Designing a minibinder for a Bacillaceae XkdW family protein

The binder covers an exposed strand of the target, an XkdW family protein from Bacillaceae, along with nearby loops and helices. This surface mixes hydrophobic side chains with charges of both signs. All structures and binding effects described here are computed, and none is measured.

Target sequence: MKPSILKRYPELSKDDVLLRDDNNGKGPYIAVWKSTKPKPTMDQVKQWVLEDEAIPKPLTPEEELEQVKKQQELMQTALDELIFSGGAF

Starting binder, 94 residues: SSGYDEYVVEGDSADDAKKKLEKIFNSLPGGSSEMKEVLKLIKKELKEDVKKAEKKAEKKGRTIEYRKTIKIYDDNDNVKYVFEIIIPVVPKNN

The binder's second strand pairs with the backbone of target L19 and D21, while its second helix lies across target L18 and V32. Each design is made from the best so far, called the baseline, and compared with it.

Do E34R and E45S together bring a gain, a loss or no change? A large predicted loss. In the binder's second helix, E34 rests against target D15, L18 and V32, and E45 forms a salt bridge with target R20. Serine cannot replace that charge pair, and arginine may crowd its site. The variant has no reliable modelled placement, and neither mutation can be blamed alone.

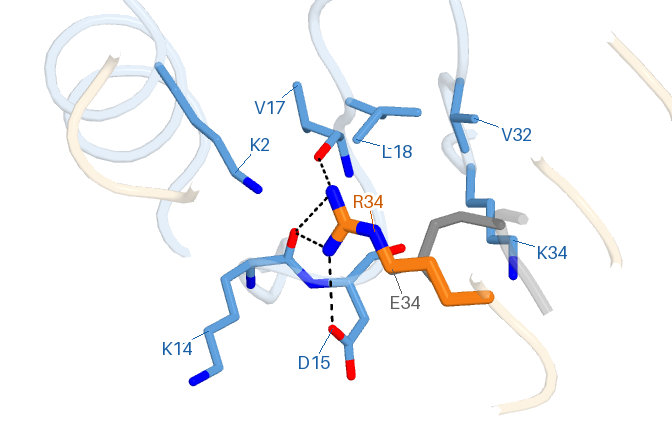
E34R is shown near target D15, L18 and V32, with the old side chain gray, the new one orange and target residues blue. Only one of the repeated predictions is pictured each time, with dashes for its possible hydrogen bonds; the text follows the consensus of the predictions, so the two can differ.

Would the M35L and E45Y variant bind less well than the baseline? Yes, far less well in the prediction. Binder M35, also in the second helix, only grazes target L18, while tyrosine at 45 removes the charge facing target R20. Again no convincing complex emerges. The salt bridge is a common suspect, though M35L could contribute.

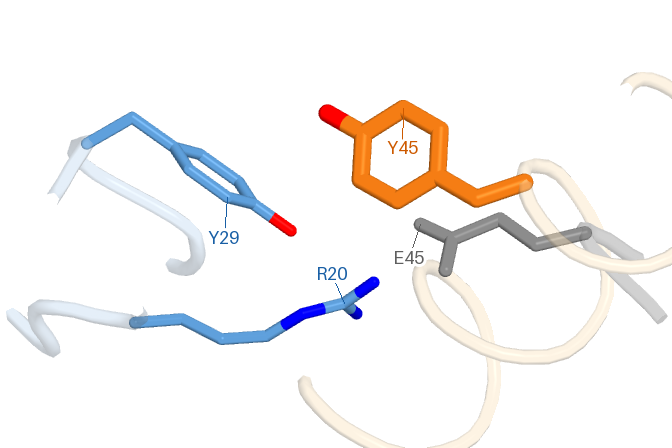
E45Y is shown with target R20 and Y29.

Would Y73I tighten or loosen the grip on the target? The prediction is that it loosens it. Binder Y73, on the pairing strand, lies against target L19, R20, D21 and P28 and hydrogen bonds to D21. Isoleucine keeps the backbone bond to L19 but reaches neither D21 nor P28. Binder K71 picks up contact with target N23, apparently too little to replace the broad ring.

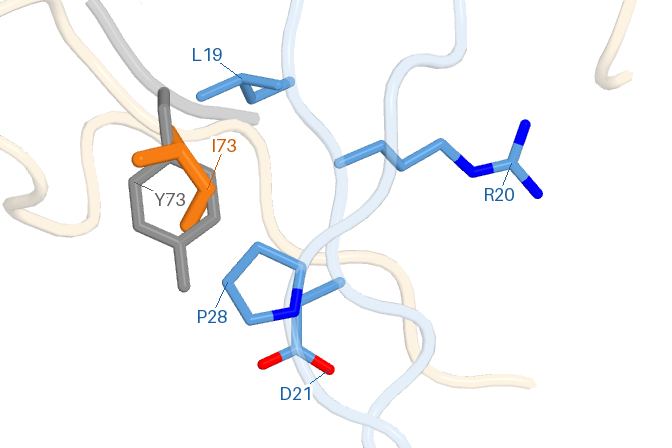
Y73I is shown with target L19, R20, D21 and P28.

Is it correct to say that I70E outperforms the baseline? No, it is predicted to underperform badly. Binder I70 sits on the same strand against target R20, and the variant finds no dependable binding position. Glutamate might seem a natural partner for arginine, but target D21 and D22 are close, and the site probably depends on isoleucine's snug nonpolar fit.

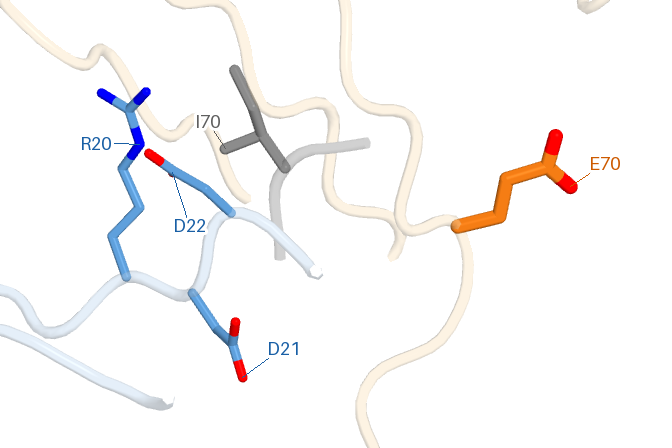
I70E, overlaid on the earlier design's pose, is shown with target R20, D21 and D22.

Is the result of S33E with D75E a gain, a loss or no change? A predicted loss. Binder S33, in the second helix, hydrogen bonds to target K34, which glutamate hardly reaches. Binder D75, in a loop, forms salt bridges with target K2 and K14, whereas E75 merely touches them. Both longer side chains seem to miss the polar geometry, though their effects cannot be separated.

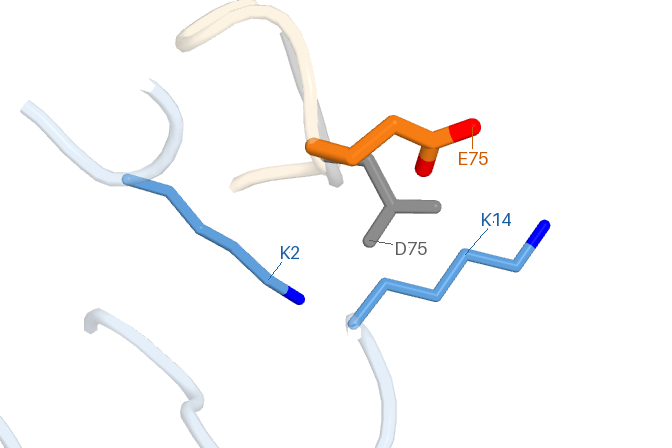
D75E is shown with target K2 and K14.

Would K71S bind less well than the baseline? No, it is expected to bind about as well. This strand position bonds to target D21 through its backbone, which serine preserves. Binder S71 and T69 gain hydrogen bonds to target N23, while binder Y73 loses its bond to D21. The changes may offset one another.

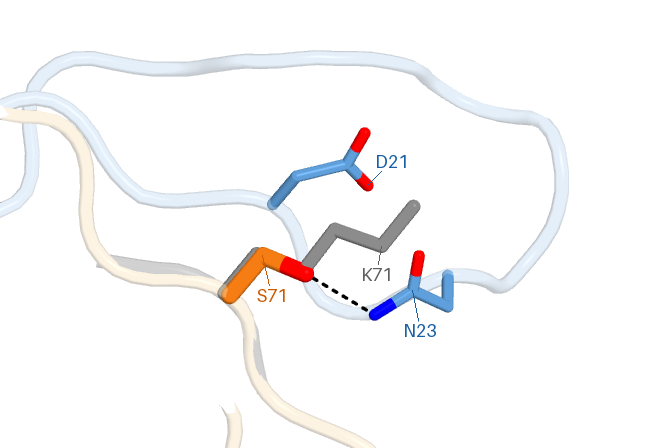
K71S is shown with target D21 and N23.

Does I70P tighten or loosen the hold? It loosens the modelled hold. Where isoleucine rests on target R20, proline only brushes R20, D21 and D22, and binder T69 loses contact with target N23. Proline suits strands poorly, so it may disturb the local backbone as well as the fit.

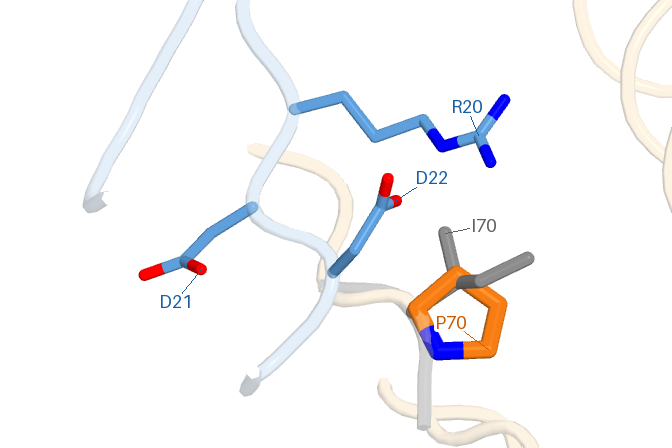
I70P is shown with target R20, D21 and D22.

Can R62K be said to outperform the baseline? No, predicted binding is on par. Neither residue at this binder loop position makes lasting contact with the target, and the positive charge is conserved.

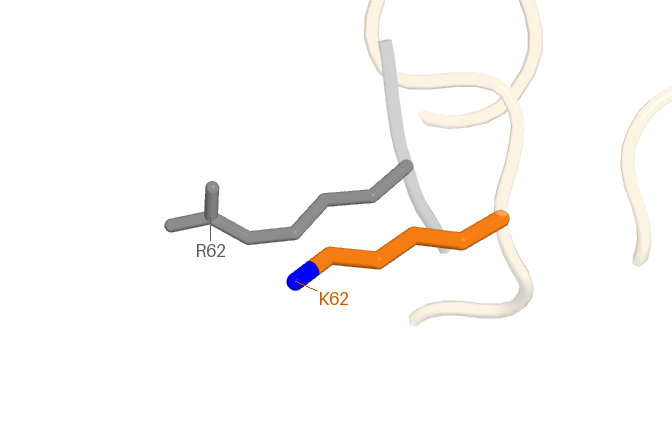
R62K is shown with no target residue near enough to draw.

Gain, loss or no change from E34S? A predicted gain. Binder E34 holds a negative charge close to target D15. Serine removes that likely repulsion and hydrogen bonds to D15, while still touching target L18 and V32. Binder S33 now bonds to D15 too, and both serines use backbone as well as side chain. Although binder I72 loses contact with target R20, this design becomes the baseline.

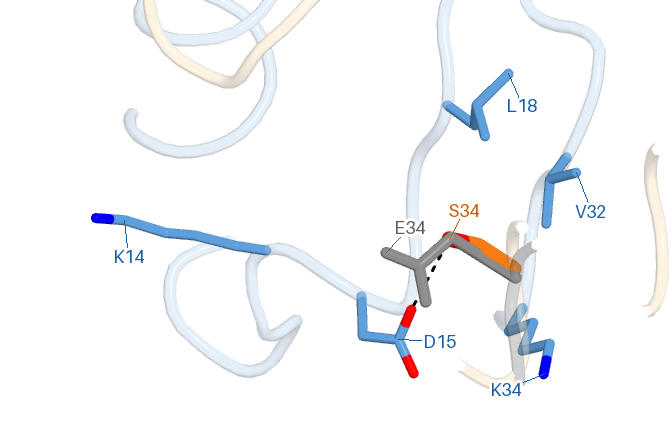
E34S is shown with target D15, L18 and V32.

Would S33N bind less well than this new baseline? No, about as well by prediction. Asparagine keeps the backbone bond to target D15 but gives up serine's side-chain bonds to target D15 and K34, and binder S34 slips off target V32. The backbone bond may be what matters most here. S33 stays.

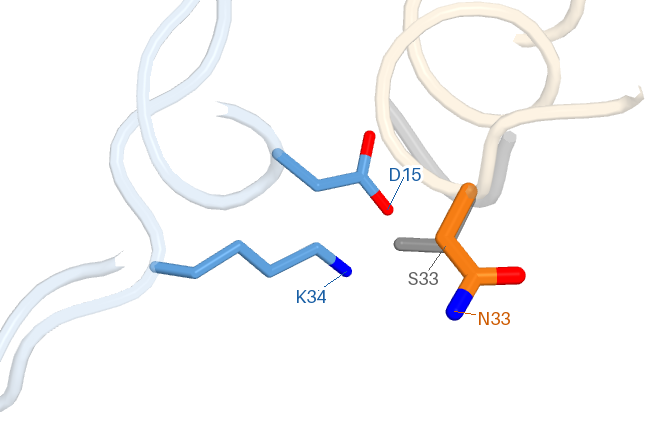
S33N is shown with target D15 and K34.

Would V38D tighten or loosen the grip? Likely neither, according to the prediction. Binder V38, in the second helix, lies on target L18. Aspartate keeps that contact, touches target V32 and forms a salt bridge with target R20, while binder M35 settles against L18. The cost of placing a charge among nonpolar groups may cancel these additions, and V38 is retained.

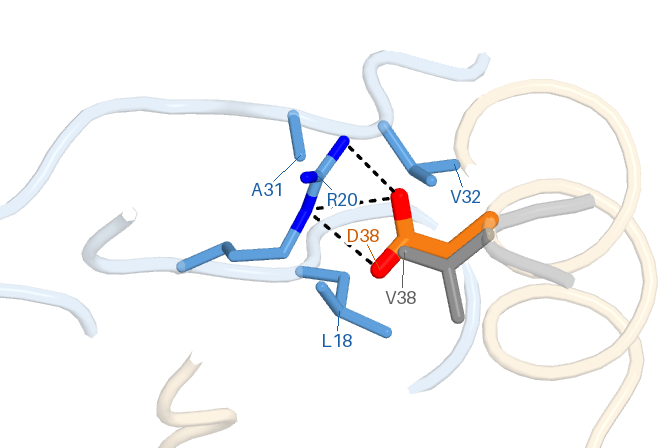
V38D is shown with target L18, R20, A31 and V32.

Is it correct that G3Y with E37D outperforms the baseline? Yes, in predicted binding it does. Binder position 3, in a loop, has no stable target contact before or after. In the second helix, D37 keeps glutamate's contact with target V32 and adds a salt bridge to target K34, although binder S34 loses touch with V32. The bridge is a plausible cause, but neither mutation is tested alone. Both enter the baseline.

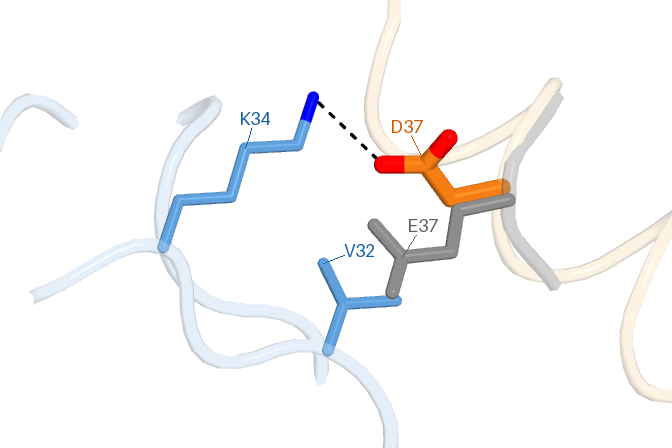
E37D is shown with target V32 and K34.

Do I42Y and I70L yield a gain, a loss or no change? A computed loss. Binder position 42, in the second helix, only skims target R20 as either residue. Leucine at 70 trades firm contact with R20 for glancing ones with target R20, D21 and D22, while binder K71 gains contact with target N23. Isoleucine's particular shape may matter, though I42Y could share responsibility.

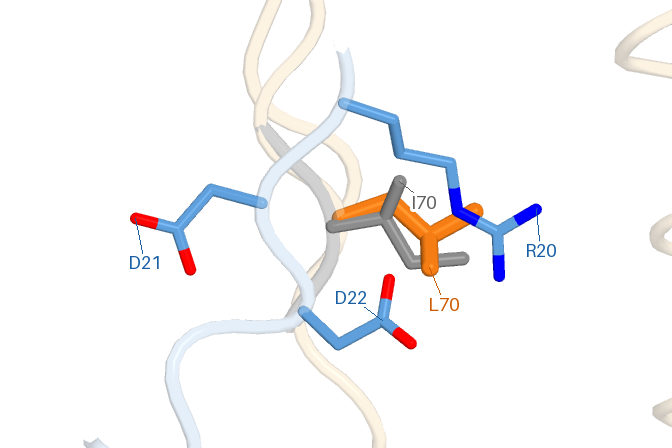
I70L is shown with target R20, D21 and D22.

Would S34E bind less well than the baseline? Yes, less well in the model. Restoring glutamate puts like charges together at target D15 and removes the hydrogen bonds to it from binder positions 33 and 34. Contacts with target V32 and R20 return, but seem not to compensate. The reversal supports the case for serine.

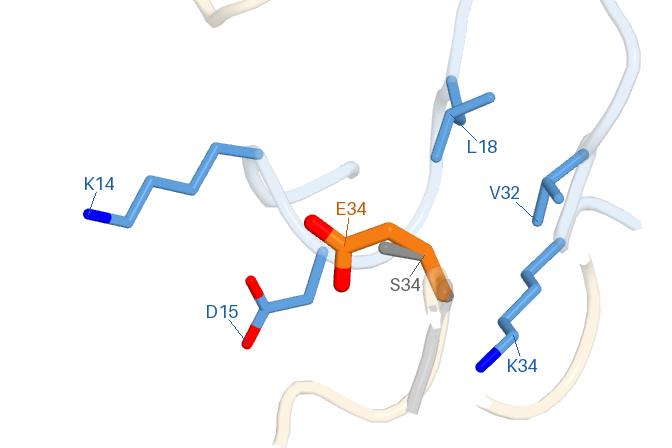
S34E is shown with target D15, L18 and V32.

Would E45K with D77E tighten or loosen the grip? They are predicted to loosen it greatly. Lysine at binder 45 replaces the partner of target R20 with a like charge. Binder D77, in a loop, bonds to the backbone of target M1 and K2, an arrangement a longer side chain could upset. No trustworthy complex is obtained, so the separate effects are unknown.

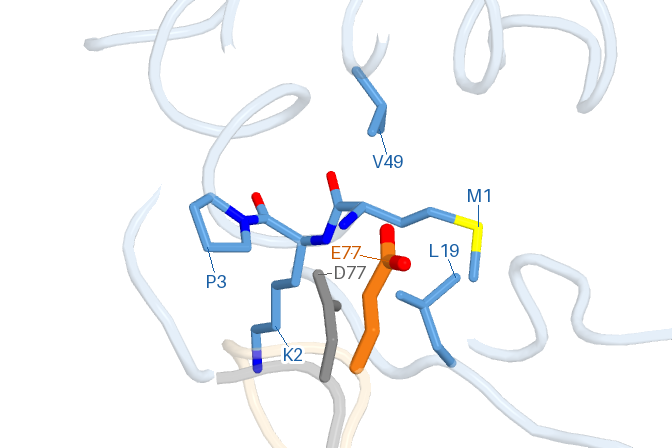
D77E, overlaid on the earlier design's pose, is shown with target M1, K2 and P3.

Is it fair to say that S32R outperforms the baseline? Yes, it is predicted to bind better. Binder S32, in the loop before the second helix, scarcely meets target D15, whereas arginine lies against it. Added contact and opposite charge may outweigh the nearby positive charge of target K2, although no salt bridge appears. The mutation is kept.

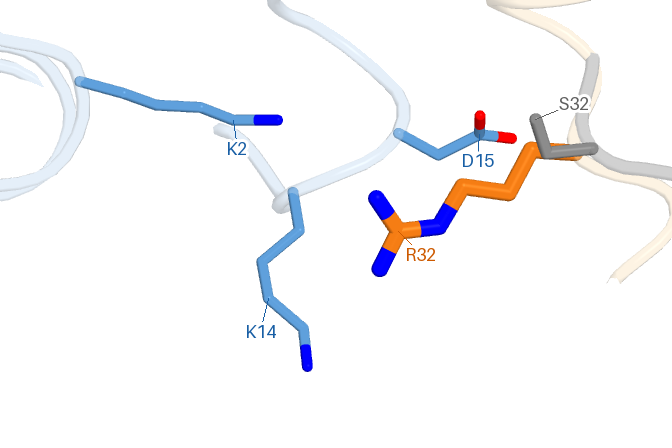
S32R is shown with target K2, K14 and D15.

The best design overall carries G3Y, S32R, E34S and E37D. It is predicted to bind far better than the start, with a confidently modelled interface.

Final binder: SSYYDEYVVEGDSADDAKKKLEKIFNSLPGGRSSMKDVLKLIKKELKEDVKKAEKKAEKKGRTIEYRKTIKIYDDNDNVKYVFEIIIPVVPKNN

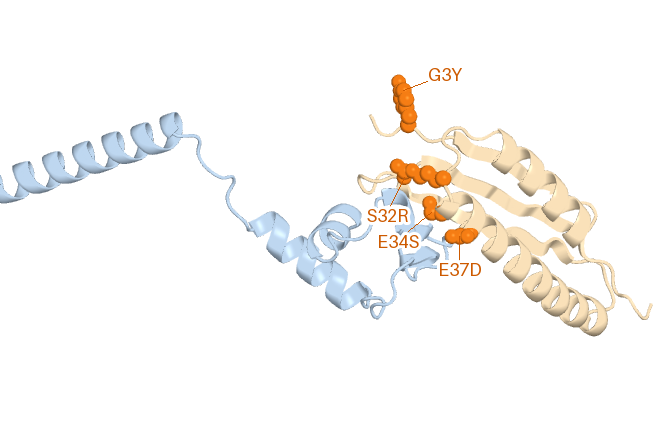
The final complex shows the target in pale blue and the binder in pale orange, with side chains that differ from the start as orange spheres.

For this target, the predictions favor a binder strand paired with target L19 and D21, carrying isoleucine at 70 against target R20 and tyrosine at 73 reaching target P28. Around target D15, they favor arginine at binder 32, a backbone hydrogen bond from 33 and a small hydrogen-bonding side chain at 34. Aspartate at binder 37 appears to suit target K34, while positions 38, 62 and 71 tolerate the substitutions tried.

The predictions also favor keeping binder E45 opposite target R20, and the short acids D75 and D77 near the target's N-terminus, although these are changed only alongside other mutations. They argue against glutamate at binder 34, beside target D15, against glutamate or proline at 70, and against trading the ring at 73 for isoleucine.